Client: A tryptophan on one of the target's strands stands out at this site. The target is a SecDF P1 head subdomain domain-containing protein from Bacteroidales, possibly just one domain of it.

Target sequence: MKTIYLILSICCTLLANGANKQDANGWYFITDSRTNAFDPSPIVTVADFEMLRIDSLLNTENTMTYVLTGKVKAGKIKTWADATEKATGKQIGFLYNGKIITAPQVNMKIENGNFLISSPELIEDREKILTIFEQLKKEMK

Starting minibinder, 64 residues: MSIEEQMEEVKRELKEKFGVNAVATDLEDSQRNVDFDDDEDSEEKEEFLRLYLEYMRLYKKLKQ

Structure prediction before any mutation:
């Protein structure tokens, strides 16, 4: 029975190391809009963000709505411009904890490094926006 | 006015003012990254965000 225990111990260790691997939070090219399949080579990761903030506005129904606004670091502005140019007419997606949470279509090349993170499900959910914001701010180092 | 009419008006403004096409997808996320200058024109950014967030609100209502 010691042999069985040793095998289980090794498997748990390997699974724990493999289970902690995930794609970094960041922007990715969407390859299939039906499934949110994405190219695992990130365009930019959260470590590439220079600025992130919560912007809020009161809507016409007197409900507060929220969006994350951000900008990539100066050294990534060309990377962002090139990627958004390549993706024009296609989607990019923001990966948050293993899930694409928004997948906007790119309308034009973006040369100033700006981006938005939002979706219909997020705009009124203050607690979720705050949770996402706090995690991403920690990762921006 | 109906939600559909309000949504079409917001889509028109987004396209006219900012060159943004709002497109619904199977993922229910149909917005665009907008190229606007940092820092210097908070009124333009605020107007964009108002339209952007209003589009999202109307889209969510339409899909209920």
């Amino acid at each position: 029975m010691k042999t069985i225990y040793l095998i289980l111990s090794i498997c748990c260790t390997l699974l724990a190391n493999g289970a902690n691997k995930q794609d970094a939070n960041g922007w990715y090219f969407i390859t299939d809009s039906r499934t949110n399949a994405f190219d695992p080579s990130p365009i930019v990761t959260v470590a590439d963000f220079e600025m992130l903030r919560i912007d809020s506005l009161l809507n016409t129904e007197n409900t507060m709505t929220y969006v994350l606004t951000g900008k990539v670091k100066a050294g990534k502005i060309k990377t962002w411009a090139d990627a958004t140019e390549k993706a024009t007419g296609k989607q990019i997606g923001f990966l948050y904890n293993g899930k694409i949470i928004t997948a906007p279509q790119v309308n034009m090349k973006i040369e100033n490094g700006n981006f938005l993170i939002s979706s219909p499900e997020l705009i009124e959910d203050r607690e979720k926006i705050l949770t996402i914001f706090e995690q991403l701010k920690k990762e921006m180092k | 006015m109906s939600i559909e009419e309000q949504m079409e008006e917001v889509k028109r403004e987004l396209k006219e003012k900012f060159g943004v096409n709002a497109v619904a997808t199977d993922l229910e996320d149909s917005q665009r990254n907008v190229d606007f200058d940092d820092d210097e024109d908070s009124e333009e950014k605020e107007e964009f965000l108002r339209l952007y967030l209003e589009y999202m609100r109307l889209y969510k209502k339409l899909k209920q």

How does the binder sit?

Consultant: Its second helix lies against target Leu57, Leu116, Pro120 and Ile123, while a long loop reaches target Asn112 and Asn114. All structures and binding effects here are computed, so experiments might show something different.

Client: What happens with binder Arg57 to Glu and Lys61 to Arg?

Consultant: This variant is predicted to weaken binding. In the second helix, Arg57 forms a salt bridge with target Glu61 and a hydrogen bond with target Thr60. Glu57 instead bonds to target Asn59 and brings negative charge near target Glu61 and Glu124. Since binder Arg61 preserves the lysine's salt bridge, repulsion at 57 is the likelier cause.

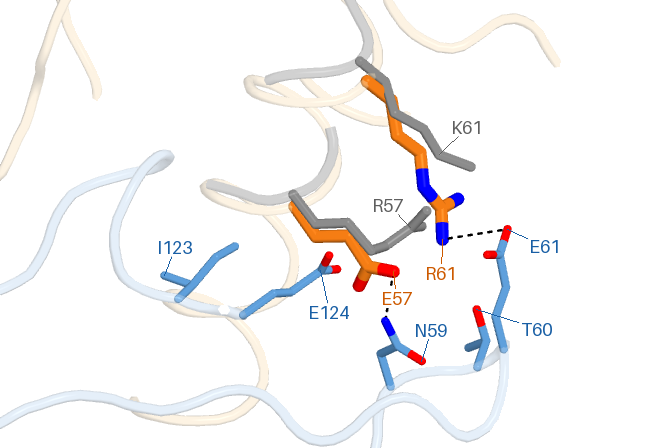
Arg57 to Glu and Lys61 to Arg near target Glu61 and Glu124, with old side chains gray, new ones orange and target residues blue. These views use one predicted model apiece and draw its polar contacts as dashes; the text counts only contacts that most of the models share.

Client: And Arg32 to Lys with Met56 to Ala?

Consultant: The pair is predicted to be damaging relative to the start. Binder Arg32, in the loop, only grazes target Met108, whereas helical Met56 nestles against target Ser118, Ser119, Pro120 and Ile123. Alanine probably cannot fill that space, but the variant has no reliable modelled placement, so its contacts are unknown.

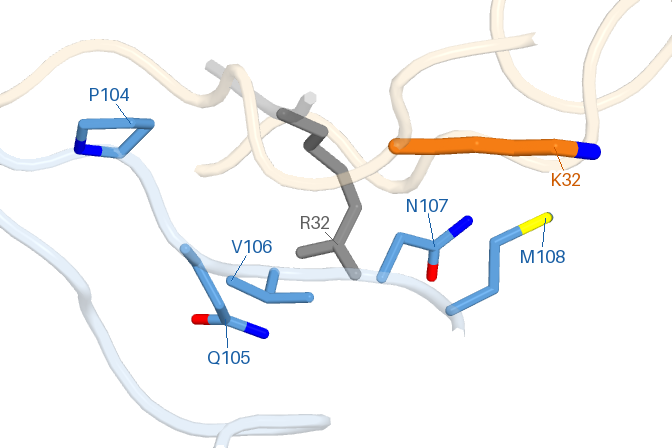
Arg32 to Lys near target Asn107 and Met108, with the variant overlaid on the earlier pose.

Client: What about Glu28 to Gly and Asp38 to Ser, both in the loop?

Consultant: They are predicted to strengthen binding greatly, making this the best design so far. Ser38 gives up aspartate's salt bridge to target Lys71 but still hydrogen-bonds to target Asn114. Position 28 makes little contact either way, yet neighboring binder Leu27 gains backbone hydrogen bonds to target Thr102 and Ala103 and rests against the alanine. Glycine's flexibility may let the loop settle there, though the mutations' effects are not separated.

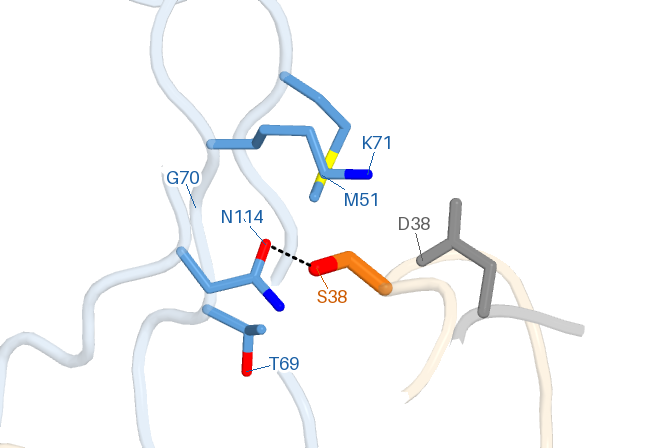
Asp38 to Ser near target Lys71 and Asn114, with the old binder overlaid on the new pose.

Client: From that design, how do Ser38 to Asn and Leu53 to Lys fare?

Consultant: They are predicted to weaken binding sharply. Asn38 adds hydrogen bonds to the backbone of target Gly70 and Phe115. In the helix, Leu53 sits among target Leu57, Thr65 and Ile123; lysine keeps those neighbors and reaches target Asp55. Putting a charge in this largely nonpolar patch may cost more than the new salt bridge repays.

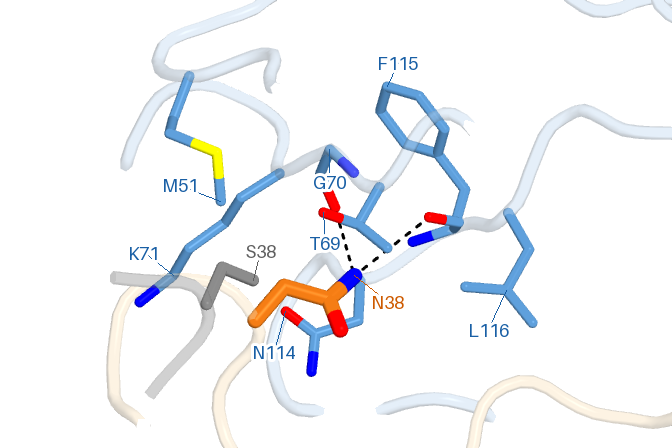
Ser38 to Asn beside target Thr69, Gly70, Asn114 and Phe115.

Client: Suppose the mutations are Asp29 to Met and Ser38 to Leu?

Consultant: That combination is predicted to be advantageous, and both join Gly28 in the best design so far. Leu38 replaces serine's hydrogen bond with packing against target Thr69 and Asn114, suggesting that this polar-looking strand surface accepts a hydrophobic partner. Position 29 stays at the fringe, near target Pro104, while binder Arg32 gains contact with target Asn107 and Met108. Either mutation could contribute.

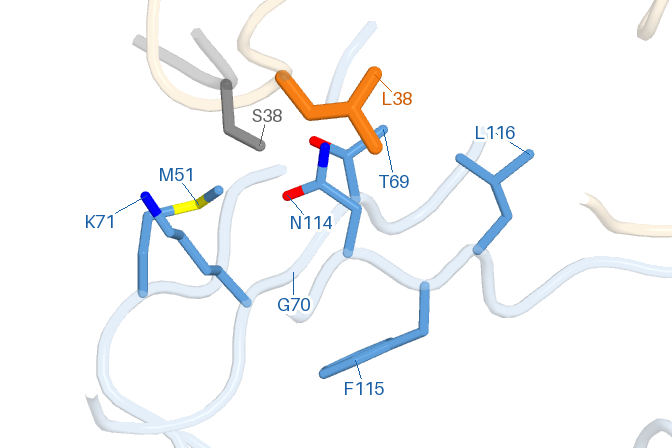
Ser38 to Leu beside target Met51, Thr69 and Asn114.

Client: What do Arg32 to Leu and Asp41 to Glu do?

Consultant: They are predicted to be tolerated, with no clear gain, so neither is kept. Leu32 still touches target Asn107 but lets go of Met108. Glu41 retains the salt bridge to target Arg53 and no longer sits close to target Asp55. Contacts elsewhere in the loop come and go, perhaps cancelling out.

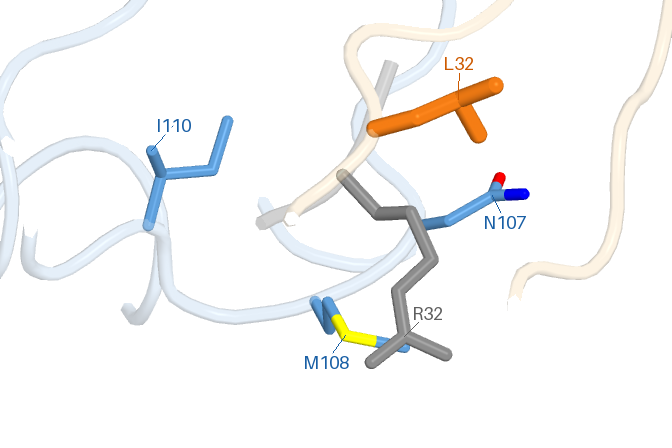
Arg32 to Leu near target Asn107, Met108 and Ile110.

Client: How about Asp39 to Thr, Lys45 to Arg and Arg57 to Leu?

Consultant: Predicted binding is essentially unchanged, and the best design so far stands. Thr39 adds contact with target Gly70 and Lys71, while Arg45 keeps the salt bridge to target Asp55 and bonds to target Thr69. Leu57 trades the salt bridge with target Glu61 for contact with target Glu124, suggesting that this bridge is dispensable.

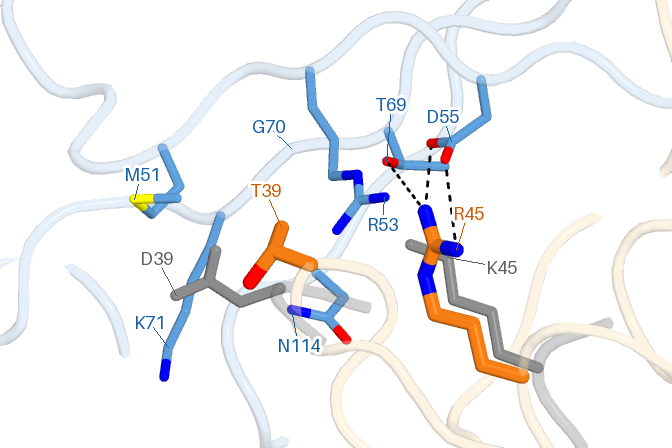
Asp39 to Thr and Lys45 to Arg near target Met51, Arg53, Asp55 and Thr69.

Client: What follows from Leu27 to Ser, Leu38 to Ser and Lys45 to Asn?

Consultant: This variant is predicted to be severely damaging. Ser27 loses leucine's hold on target Thr102 and Ala103. Neither Ser38 nor Asn45 finds a lasting partner, so their predecessors' packing on target Thr69 and salt bridge to target Asp55 disappear. The binder shifts position, plausibly because several anchors loosen together.

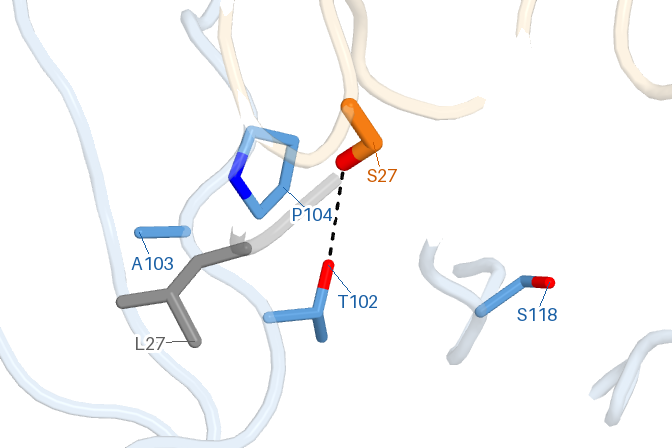
Leu27 to Ser near target Thr102 and Ala103, with the old binder overlaid on the new pose.

Client: And Leu27 to Lys, Val34 to Phe and Met56 to Glu?

Consultant: Together they are predicted to weaken binding. Lys27 preserves leucine's backbone bonds and adds hydrogen bonds to target Ser33 and Asn36, while Phe34 keeps valine's backbone bond to target Asn112. Glu56 occupies methionine's place and bonds to target Ser118 and Ser119. Stripping water from its charge beside target Pro120 and Ile123 may outweigh those gains.

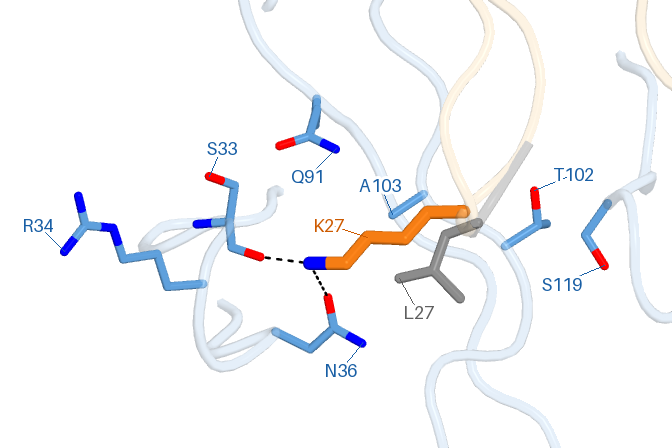
Leu27 to Lys near target Ser33, Asn36, Thr102 and Ala103.

Client: What is expected for Leu27 to Asn with Gly28 to Ser?

Consultant: The pair is predicted to be damaging. Asn27 retains the backbone bond to target Thr102 but loses leucine's packing and the bond to target Ala103, which binder Ser28 now touches. The loop seems to fit this stretch less closely, through either mutation or both.

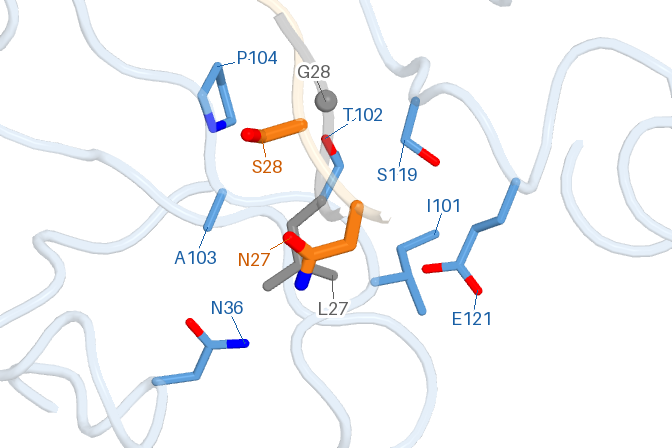
Leu27 to Asn and Gly28 to Ser beside target Thr102, Ala103 and Pro104.

Client: What if Leu27 to Lys comes with Val23 to Phe?

Consultant: Binding is predicted to weaken. Binder Val23 rests on target Gln105, which the bulkier phenylalanine only brushes. Lys27 again reaches target Ser33 and Asn36, but binder Asn33 and Asp39 lose hydrogen bonds. Both variants with Lys27 fall behind, although neither isolates it.

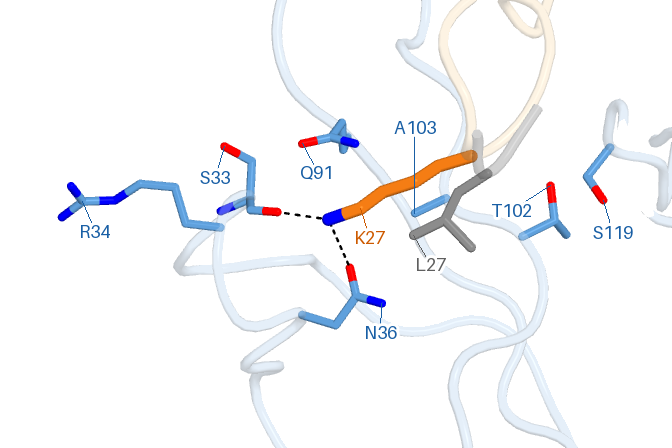
Leu27 to Lys with target Ser33, Asn36 and Ala103.

Client: How do Leu38 to Glu, Lys45 to Trp and Lys60 to Met compare?

Consultant: They are predicted to weaken binding greatly. Glu38 leaves target Thr69 and Asn114 for target Met51. Trp45 lies against target Thr69 and Leu116, and Met60 against target Pro120 and Glu121, but the lysines' salt bridges to target Asp55 and Glu124 are gone. Binder Gln31 and Arg32 also lose contacts, so the harm may be spread widely.

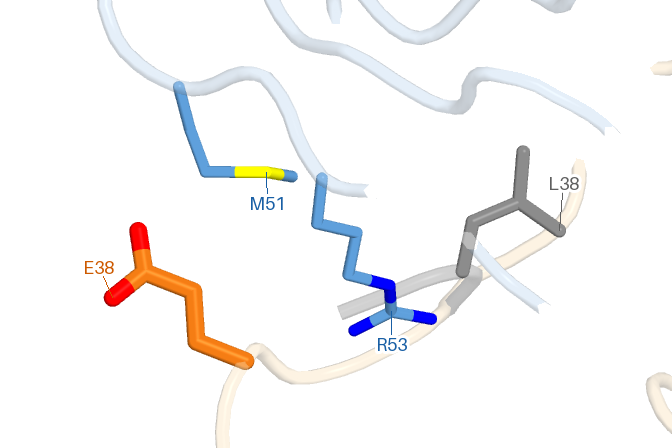
Leu38 to Glu near target Met51 and Arg53, with the old binder overlaid on the new pose.

Client: What about Ser30 to Asn, Phe48 to Trp and Lys60 to Ile?

Consultant: This set is predicted to be damaging. Asn30 gains a hydrogen bond to target Asn107, and Trp48 covers target Leu116 as phenylalanine does. Ile60 touches target Pro120 and Ile123 but cannot pair with target Glu124. That missing salt bridge is a plausible cause, shared with the Met60 variant.

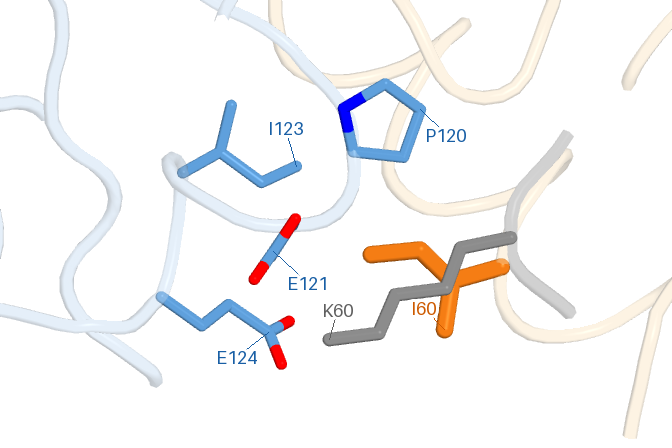
Lys60 to Ile near target Pro120, Ile123 and Glu124.

Client: And Arg32 to Ala with Asp39 to Glu?

Consultant: They are predicted to be tolerated, leaving the best design so far in place. Glu39 reproduces aspartate's contacts with target Met51 and Arg53. Ala32 still meets target Asn107, while binder Asn33 takes over contact with target Met108. The long arginine appears unnecessary.

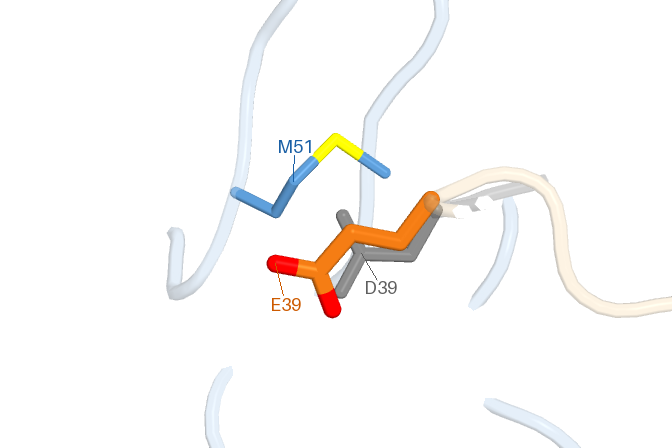
Asp39 to Glu beside target Met51.

Client: What comes of Gly28 to Ser and Met29 to Val?

Consultant: The variant is predicted to weaken binding. Val29, like methionine, hardly reaches target Pro104. Ser28 gains a hydrogen bond to target Thr102, but binder Leu27 loses its backbone pairing with target Ala103. Even a small side chain at 28 may disturb its neighbor.

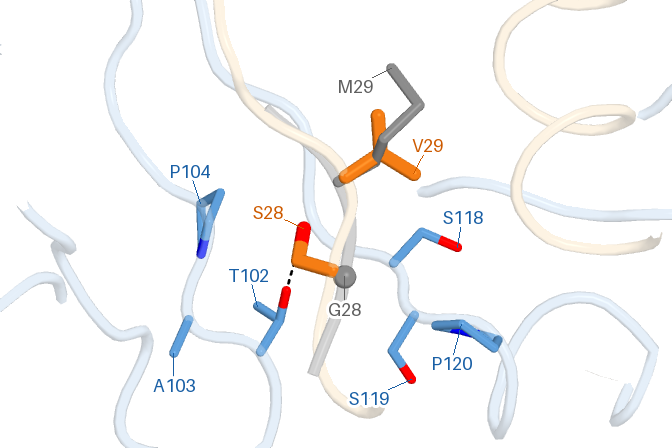
Gly28 to Ser and Met29 to Val near target Thr102, Ala103 and Pro104.

Client: And if Gly28 to Ser accompanies Tyr59 to Phe?

Consultant: That is also predicted to be damaging. Phe59 keeps tyrosine's contact with target Pro120. Ser28 now bonds to the backbone of target Gln105, while binder Leu27 loses packing and its bond to target Ala103. Every Ser28 variant loses that bond, which supports a preference for glycine.

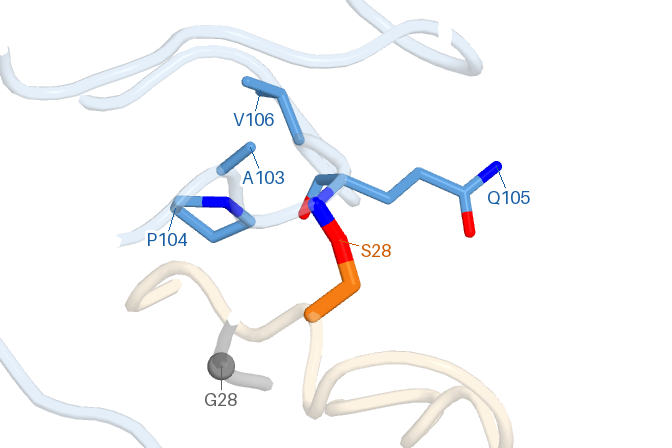
Gly28 to Ser near target Pro104 and Gln105, with the old binder overlaid on the new pose.

Client: How do Gln31 to Met, Arg32 to Pro and Arg57 to Met fare?

Consultant: They are predicted to strengthen binding, and all three are kept. In the loop, Gln31 touches target Pro104 and Leu116. Met31 gives up hydrogen bonds to target Asn107 and Leu116, retains backbone pairing with target Gln105, and settles among target Trp27, Pro104, Ile110 and Phe115. That hydrophobic pocket should suit a flexible, nonpolar side chain.

Pro32 contacts target Leu116 instead of Asn107 and Met108, and may stiffen the loop. Met57 leaves target Asn59 and Glu61 for Ile123 and Glu124. Filling the pocket is an appealing explanation, but the gain belongs to the three together.

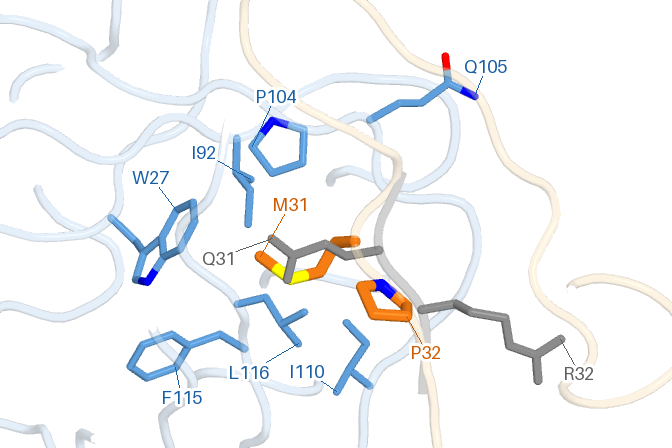
Gln31 to Met and Arg32 to Pro among target Trp27, Pro104, Ile110, Phe115 and Leu116.

Client: Which design is best overall?

Consultant: The one carrying Glu28 to Gly, Asp29 to Met, Gln31 to Met, Arg32 to Pro, Asp38 to Leu and Arg57 to Met. It is predicted to bind far more strongly than the start.

Its sequence: MSIEEQMEEVKRELKEKFGVNAVATDLGMSMPNVDFDLDEDSEEKEEFLRLYLEYMMLYKKLKQ

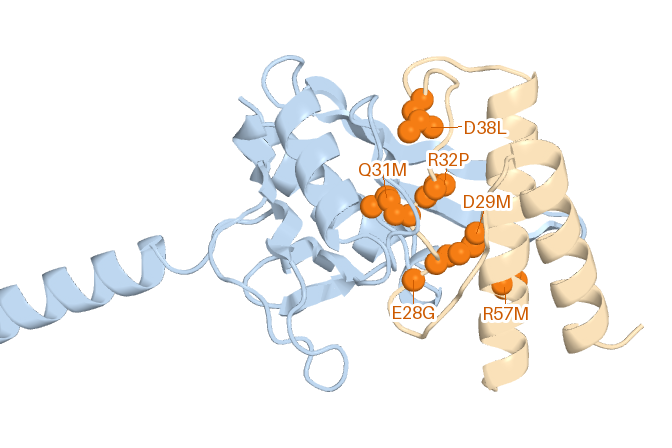
The whole final complex, with the target pale blue, the binder pale orange and side chains that differ from the start as orange spheres.

Client: So what does this target want from a binder?

Consultant: The predictions favor a loop that combines backbone hydrogen bonds with hydrophobic anchors. That means binder Leu27 against target Thr102 and Ala103, glycine at 28, methionine at 31 beside target Trp27, and leucine at 38 against target Thr69 and Asn114. Binder positions 32 and 39 appear more permissive.

Along the helix, they favor nonpolar Leu53, Met56 and Met57 around target Ile123, flanked by binder Lys45 and Lys60 pairing with target Asp55 and Glu124. They disfavor polar replacements at binder position 27, serine at 28, charges at 53 or 56, an acid at 57, and uncharged replacements for those flanking lysines. Because the mutations come in groups, each preference is an inference, but extra hydrogen bonds repeatedly bring no predicted gain when nonpolar anchors or backbone pairing are sacrificed.